# Shaping a minibinder against a YlxP-like protein

The target is a YlxP-like protein from Myxococcota.

Target sequence: MVVGVCRIVLALPSVDSLKGKRSIVRRIVDRVRHKFNAAIAEVAEMDAHRRAVLGFAVVSNDARHANSMVDTIVSFVSSATEALVIDRSMEIVHLEDHFGGGLDAAIDRSYDEPGEDDDDGR

Starting binder: QGAEEAARILRRDIRIFAPLLEYLLRGYRSGETSEEFLDFLAAFTPEIKEEVAEEEYDEDDPEYAALRNNLLIILSLLESLLDRMQERFARQQ

Structure prediction before any mutation:
Amino acid sequence: MVVGVCRIVLALPSVDSLKGKRSIVRRIVDRVRHKFNAAIAEVAEMDAHRRAVLGFAVVSNDARHANSMVDTIVSFVSSATEALVIDRSMEIVHLEDHFGGGLDAAIDRSYDEPGEDDDDGR
Amino acid sequence: QGAEEAARILRRDIRIFAPLLEYLLRGYRSGETSEEFLDFLAAFTPEIKEEVAEEEYDEDDPEYAALRNNLLIILSLLESLLDRMQERFARQQ
């Protein structure tokens, strides 16, 4: 199991105010959150009018798929919004396939796919 | 319909952050973790927590409420752990 994390820098050339920036960034964040299996937020440069720094994370069973998800999300932001992606950086974190201890109950309750562990209670 | 989508989003975020918390707990015990990765998570985690905390939810749906509370607990533990790990790196510098 892997977690892919990505930081992207957006240029917002048409933006004249922080209010205008926040509107565009909120729309991007909401669209990514609803269309993709990714957590996403603005993580830096909150006071810049014409720039935004977004961070997002994905989880997958293998690194190739995690890289594909990251690439797909970046392409979506580039093509589906007025924002220009001017920089990106990514890291893949490899995890062992199991965890012991107190977090197992929270993971089991959140996971609902057949073929892994039972999610319906504990 | 909106409740199902909200629960799906919460389940997704738990699937991301619970393994990250366990990974960092192991790295904290062993003393091996990337400073760049800690810095990213330290900036990222509070923003996700704020969005979850500000989200309205259906009080009559106990499954949604449990998922939201579980995620908030995971994110709070992660923030606390990240603070400790960053302090340890600062002392070792």
């Amino acid at each position: 199991m892997v977690v892919g994390v990505c930081r992207i820098v957006l240029a917002l050339p048409s933006v004249d105010s922080l209010k205008g920036k926040r509107s565009i960034v909120r729309r991007i964040v909401d669209r990514v959150r609803h269309k993709f299996n990714a957590a996403i937020a603005e993580v830096a440069e909150m006071d810049a009018h014409r720039r935004a720094v977004l961070g997002f994370a994905v989880v997958s069973n293998d690194a190739r798929h995690a890289n594909s998800m990251v690439d797909t999300i970046v392409s979506f932001v580039s093509s589906a919004t007025e924002a220009l992606v001017i920089d990106r950086s990514m890291e893949i974190v490899h995890l062992e396939d199991h965890f012991g201890g107190g977090l197992d109950a929270a993971i089991d309750r959140s996971y609902d796919e057949p073929g892994e562990d039972d999610d319906d209670g504990r | 319909q909106g409740a199902e989508e909200a629960a799906r989003i919460l389940r997704r975020d738990i699937r991301i952050f619970a393994p990250l918390l366990e990974y960092l707990l192991r790295g904290y015990r062993s003393g091996e973790t990337s400073e760049e990765f800690l810095d990213f998570l330290a900036a990222f985690t509070p923003e996700i927590k704020e969005e979850v905390a500000e989200e309205e939810y259906d009080e009559d749906d106990p499954e949604y409420a449990a998922l939201r509370n579980n995620l908030l607990i995971i994110l709070s533990l992660l923030e606390s752990l990240l603070d400790r790990m960053q302090e340890r790196f600062a002392r070792q510098q």

Every structure and binding outcome here comes from computation, not experiment.

## The binder against the target's strands

Trial 1 makes I16→T + S34→D in the binder. I16, in helix 1, packs against target A38, A39, A57 and V59, while S34, in a loop, grazes target E91. The pair is predicted to fall far short of the starting design, which remains the incumbent, or best design so far. No reliable binding pose emerges. Threonine may be too small and polar for the greasy patch, and aspartate may repel E91; either could be responsible.

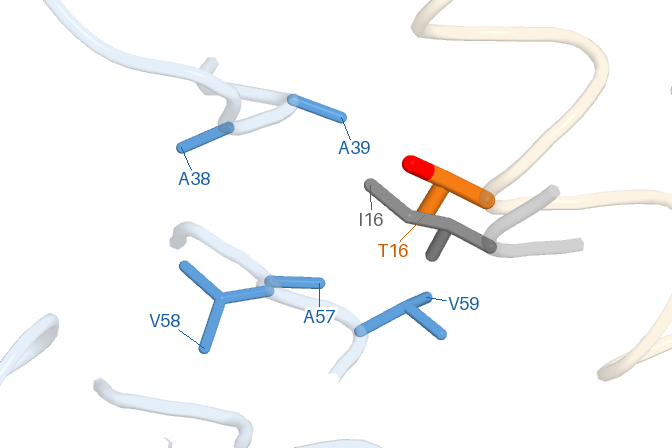
I16→T near target A38, A39, A57 and V59, with the old side chain gray, the new one orange and target residues blue. These views use one predicted model apiece and draw its polar contacts as dashes; a bond that most other predictions lack is treated as absent in the text.

Trial 2 makes L21→Y + Y23→I, both in helix 1. L21 has no steady target contact, and Y23 rests on target V93 and L95. This variant is a keeper, predicted to bind better, and becomes the incumbent. Y21 reaches target L103, I23 adds target V3 to the tyrosine's partners, and binder E22 now packs against target L95. Broader nonpolar packing plausibly explains the gain, though the two substitutions cannot be separated.

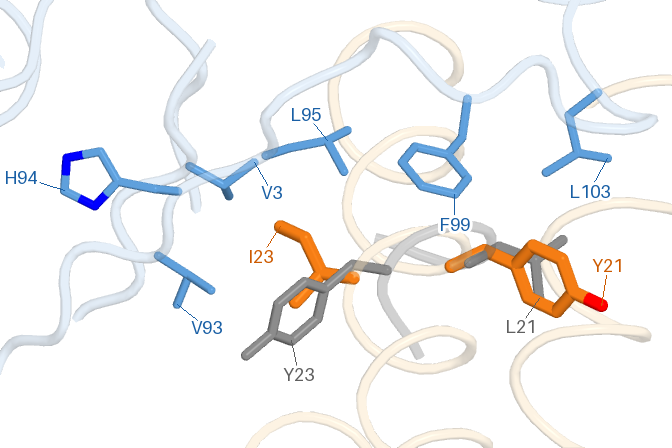
L21→Y + Y23→I, shown with target V3, V93, L95 and L103.

Trial 3 makes F37→L + E51→M in helix 2. F37 lies on target V5 and V93, and E51 forms a salt bridge with target R33. Predicted engagement strengthens, so both substitutions pass into a new incumbent. L37 keeps both valines, while M51 trades the salt bridge for packing on target R33 and A41. Binder I9 and I48 also pick up target H34 and A39, respectively. Methionine may suit this spot because an arginine's stem offers a nonpolar surface.

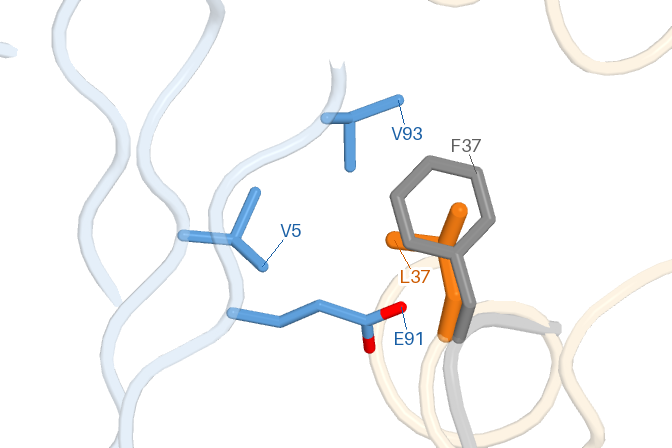
F37→L beside target V5, E91 and V93.

Trial 4 makes R26→G + M51→D. Binder R26, in helix 1, brushes target F99, and M51 packs against target R33 and A41. Together they are a setback for predicted binding. D51 forms a salt bridge with R33, but binder E55 loses its own, and I48 leaves target A39. G26 holds no steady contact, although binder I23 gains target H94. Packing at position 51 may be worth more than charge, or glycine may loosen helix 1.

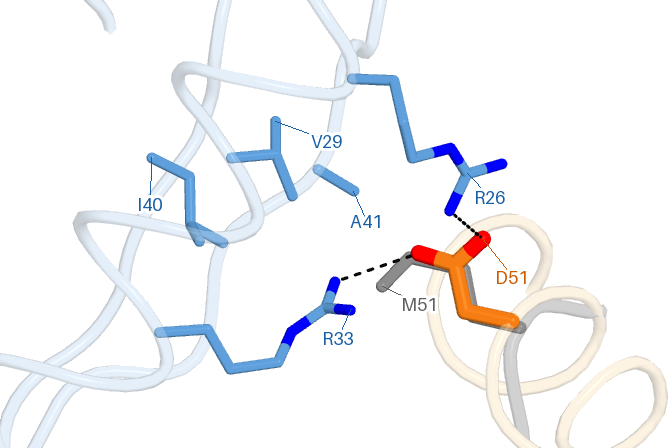
M51→D near target V29, R33, I40 and A41.

Trial 5 makes R15→Q + F44→H. R15, in helix 1, only skims target V59. F44, in helix 2, nestles among target A39, I40, A41, V43, G55, F56 and A57. The variant greatly underperforms the incumbent in the prediction, and no dependable pose is found. Histidine is the likelier cause, since it brings polar nitrogens to a broad hydrophobic surface.

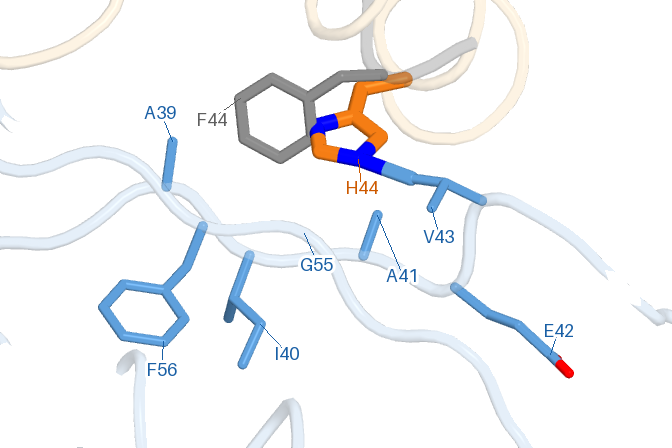
F44→H among target A39, I40, A41, V43, G55 and F56.

## Positions across the three helices

Trial 6 makes E4→P + Y21→E in helix 1. Neither old residue contacts the target steadily in the current incumbent's model. The variant is dropped, with far weaker predicted binding. The new residues make no steady contacts either, yet the pose shifts, so direct contacts do not explain the loss. Proline could disturb the helix, or glutamate could be unwelcome near target L103.

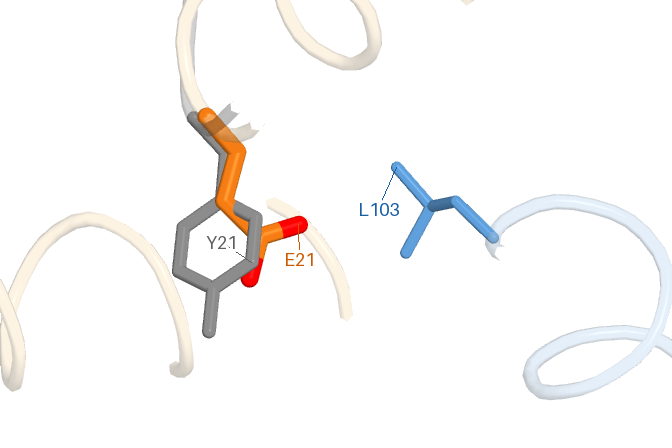
Y21→E shown with target L103.

Trial 7 makes E4→M + E63→A. These glutamates, in helices 1 and 3, have no steady partner on the target. Engagement is expected to hold about level, and the incumbent stays. Neither replacement gains a lasting contact. Position 4 evidently can do without its charge, so the previous loss more likely comes from proline itself or from position 21.

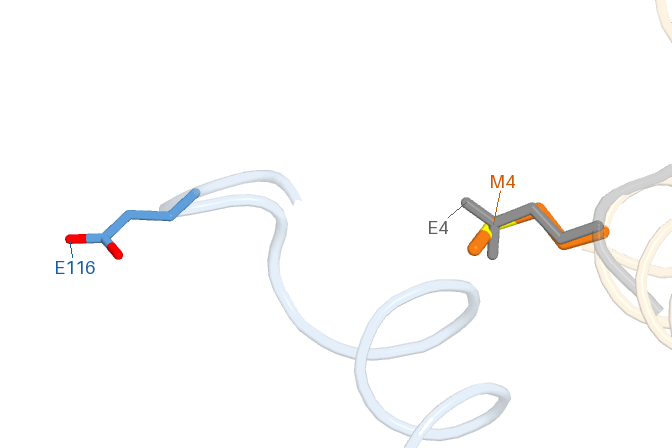
E4→M shown with target E116.

Trial 8 makes L37→F + I48→V in helix 2. L37 covers target V5 and V93, and I48 covers target A39, I40 and A41. The change is roughly neutral for predicted binding and is not kept. F37 meets the same valines, while the shorter V48 only grazes A41. Both positions seem to tolerate another hydrophobic residue, unless the effects cancel. This hints that M51 matters more than L37 in trial 3.

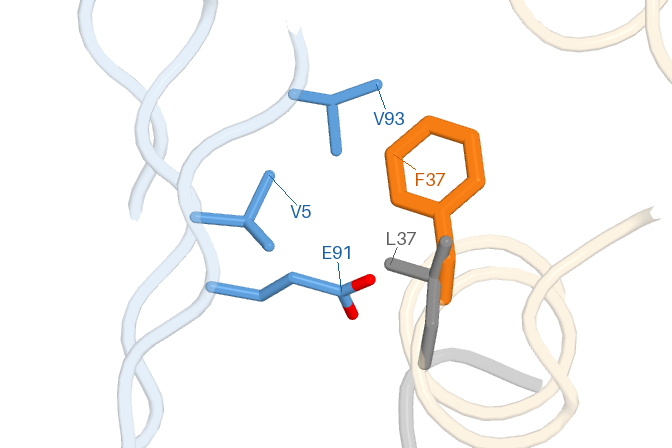
L37→F beside target V5, E91 and V93.

Trial 9 makes E36→P + E63→L. E36, early in helix 2, lightly touches target E91, and E63 has no steady contact. The pair about matches the incumbent in the prediction and does not replace it. P36 still brushes E91, L63 finds no partner, and the backbone of binder L37 gains a hydrogen bond to E91. Proline is often tolerated in a helix's first turn, which may apply here.

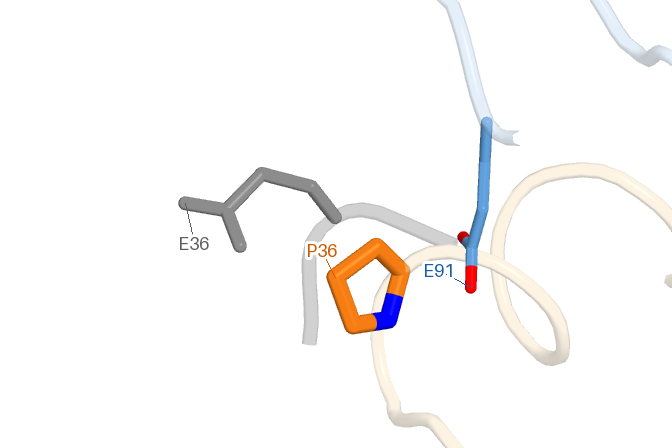
E36→P next to target E91.

## The phenylalanines of helix 2

Trial 10 makes R15→Q + F40→H. Binder R15 grazes target V59, and F40 packs on target V5 and G55. This variant is discarded, as it is predicted to bind much worse. Q15 retains the light touch on V59, but H40 meets target V5 and R7 instead of G55, and the pose shifts. Glycine leaves room for a ring to lie against the strand, a space that phenylalanine probably fills better than polar histidine.

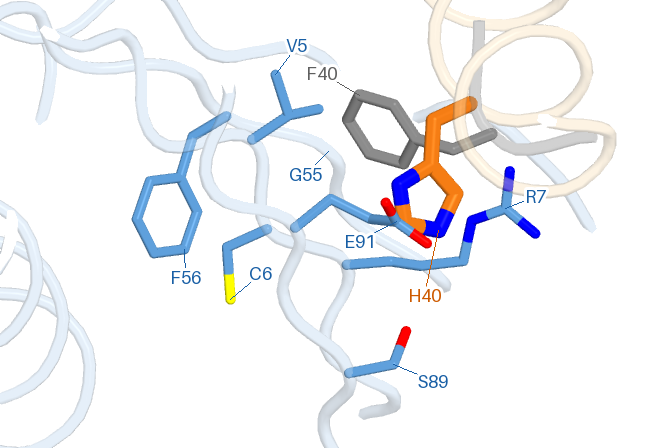
F40→H near target V5, R7 and G55.

Trial 11 makes R15→M + F44→Y. Binder R15 has its faint contact with target V59, while F44 spans the target strands from A39 to V43 and G55 to A57. Modelled engagement fades sharply. Y44 keeps only target A39, I40 and A41, and M15 has no steady contact. Binder L37 loses target V5 and V93, while P19 gains V59. The site seems to lack room for tyrosine's hydroxyl, which may push helix 2 off the strands.

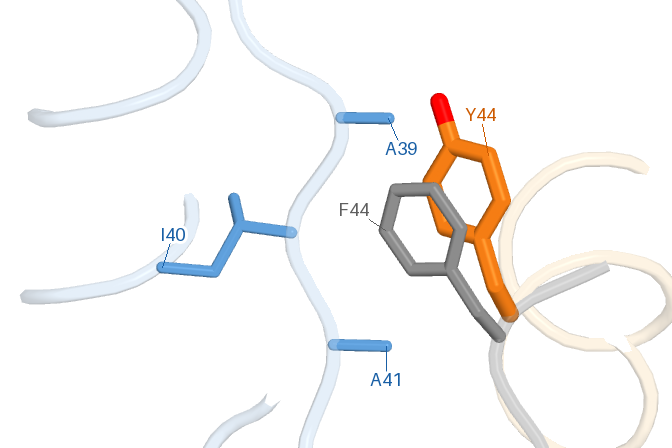
F44→Y with target A39, I40 and A41, the old binder laid onto the new pose.

Trial 12 makes E22→K + F44→L. Binder E22 brushes target L95, G100 and L103, and F44 occupies its broad hydrophobic site. The combination is a large setback for predicted binding. K22 packs on target F99 and L103 and forms a salt bridge with D104. However, L44 reaches only target A41 and V43, and binder I48 loses A41. Histidine, tyrosine and leucine each accompany a second substitution, but together they suggest that position 44 needs phenylalanine's flat, nonpolar ring.

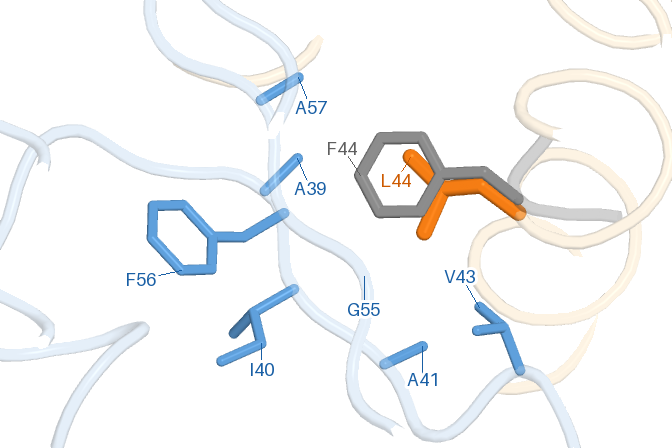
F44→L among target A39, A41, V43, G55 and A57.

## Helix 1 and its neighbours

Trial 13 makes A18→L + E63→D. Binder A18 just reaches target L103, and E63 has no steady partner. The variant is predicted to stand about level with the incumbent, which is retained. L18 packs against L103, and D63 remains without contacts. An added hydrophobic contact need not bring a gain, perhaps because this part of the target is loosely held.

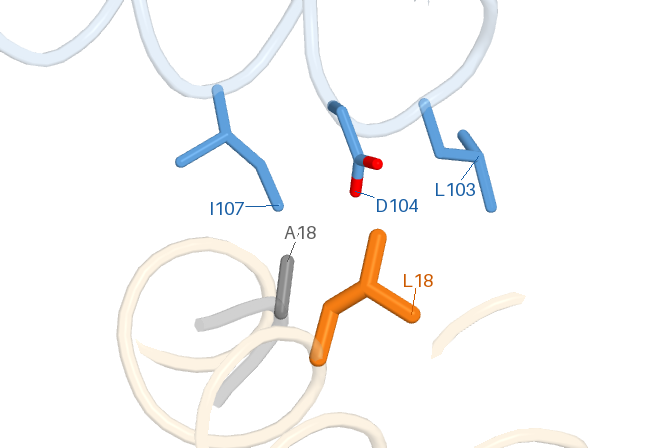
A18→L near target L103, D104 and I107.

Trial 14 makes I9→H + R26→N. Binder I9 packs against target H34, and R26 skims target F99. The variant is set aside, with weaker predicted binding. H9 only grazes target R33 and H34, binder E5 swaps packing on H34 for a hydrogen bond, and N26 packs on F99. Looser packing around H34 may be the cost, though asparagine is also a poorer helix former than arginine.

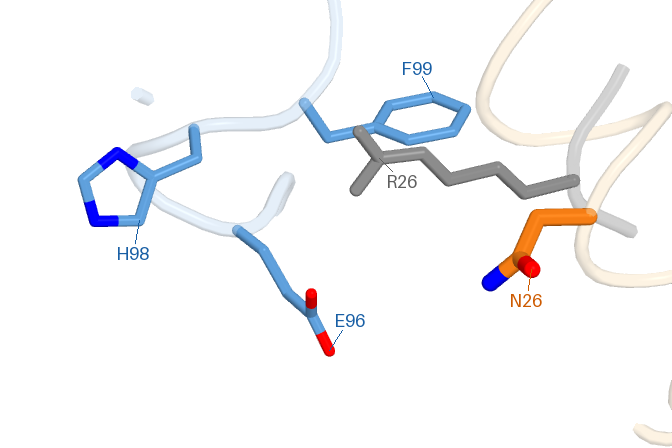
R26→N near target E96, H98 and F99.

Trial 15 makes P19→L + R26→G. Binder P19 rests on target M1, and R26 lightly touches target F99. Predicted engagement falls steeply. The binder takes a different pose, with L19 on target V5, R7 and V43 and G26 faintly touching target R33 and A41. Proline may shape helix 1 to fit the target, although the glycine could share the blame.

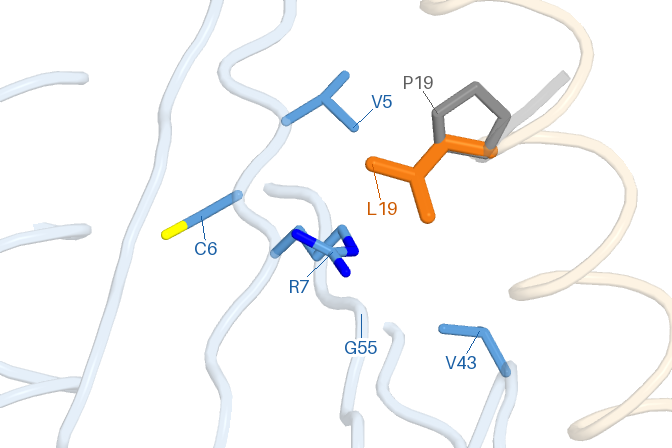
P19→L with target V5, R7, V43 and G55, the old binder laid onto the new pose.

Trial 16 makes R26→G + F40→A. Binder R26 brushes target F99, and F40 lies over target V5 and G55. This is a severe setback for predicted binding. The pose is again different, with A40 grazing target M1 and L95 and G26 grazing target R33 and A41. Since R26→G accompanies a smaller loss in trial 4, removing the ring probably adds to the damage, consistent with trial 10.

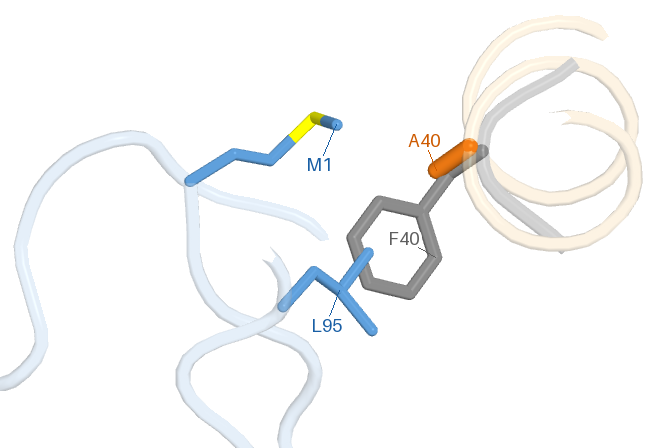
F40→A with target M1 and L95, the old binder laid onto the new pose.

Trial 17 makes L20→I + E47→D. L20, in helix 1, packs on target V3, and E47, in helix 2, packs on target M46. The pair trails the incumbent badly in the prediction, yielding no trustworthy pose. Both substitutions look conservative, but isoleucine branches closer to the backbone and aspartate has less reach. Either could spoil a close fit.

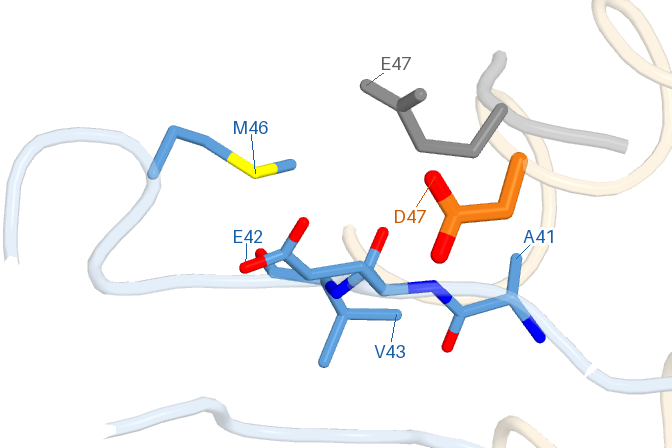
E47→D near target A41, V43 and M46, the variant laid onto the earlier design's pose.

Trial 18 makes R11→M + R26→H. Binder R11 has no steady contact, and R26 only skims target F99. The variant is rejected, with much poorer predicted binding. No reliable pose forms, and such sparse original contacts do not explain why. Every variant replacing R26 fares worse, though none changes it alone.

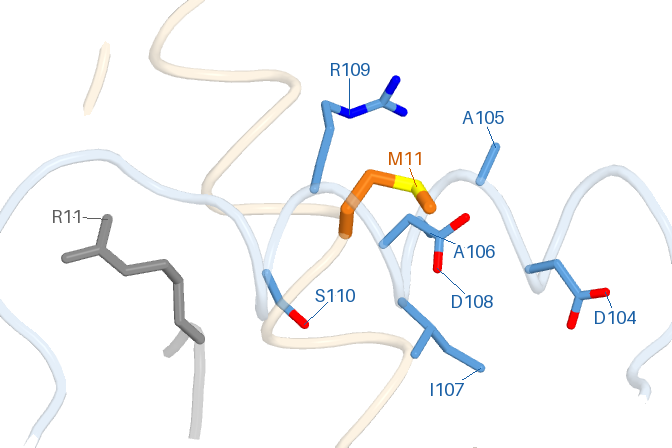
R11→M near target A106, I107, D108 and S110, the variant laid onto the earlier design's pose.

Trial 19 makes R15→G + I73→K. Binder R15 grazes target V59, and I73, in helix 3, has no steady contact. Engagement is predicted to strengthen, and this variant becomes the incumbent. G15 still brushes V59, while K73 hydrogen-bonds to target S110 and packs on Y111. Binder E22 gains packing on target G102 and hydrogen bonds to the backbone of G102 and L103. Lysine's reach and glycine's small size may together let this target helix settle against the binder. The result also points to F40 and F44 as the main causes of the earlier losses involving R15.

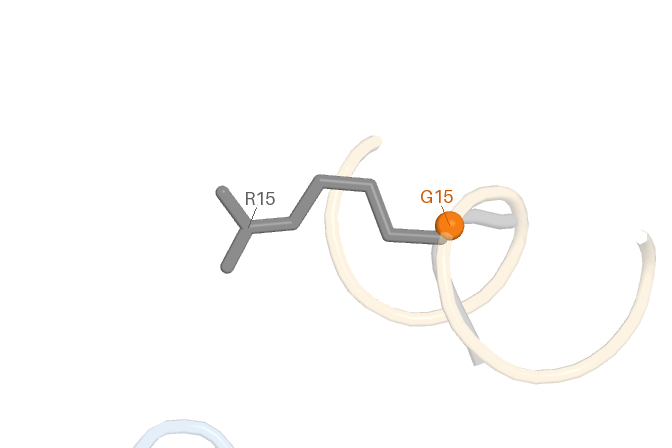
R15→G, with the old binder laid onto the new pose and no target residue close enough to draw.

## The interface as a whole

The best design comes from trial 19 and carries R15→G + L21→Y + Y23→I + F37→L + E51→M + I73→K. It is predicted to bind far better than the start, with a confidently modelled interface.

Final binder: QGAEEAARILRRDIGIFAPLYEILLRGYRSGETSEELLDFLAAFTPEIKEMVAEEEYDEDDPEYAALRNNLLKILSLLESLLDRMQERFARQQ

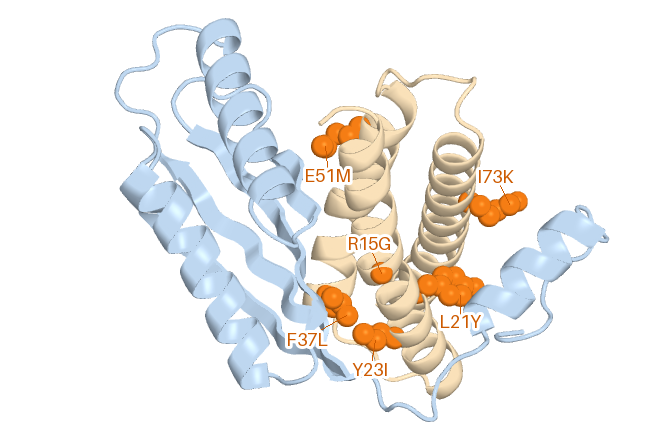
The final complex, with the target pale blue, the binder pale orange and side chains that differ from the start as orange spheres.

The predictions favor hydrophobic coverage of the target's strands, though every lesson rests on paired substitutions. Binder F44 belongs over target A39 to V43 and G55 to A57, and F40 over target V5 and G55. Binder I16, L20 and I23 extend this surface with aliphatic side chains, and P19 sits on target M1. Positions 37 and 48 appear to accept some variation in nonpolar size.

Around that core, the models favor binder I9 against target H34 and methionine at 51 against target R33. Binder R12, never varied, hydrogen-bonds to the backbone of target R33, F36 and A38, and R26 ends up bonded to that of H94. The target helix from G102 to Y111 is met by binder Y21, I74 and L77 for packing, and by E22 and K73 for hydrogen bonds.

The predictions argue against replacing either phenylalanine, placing polar residues at 9 or 16, or putting aspartate at 51. They also advise caution with proline at 4, glutamate at 21 and changes to R11, P19, L20, R26 or E47. Binder position 63, which makes no steady contact, appears free to vary.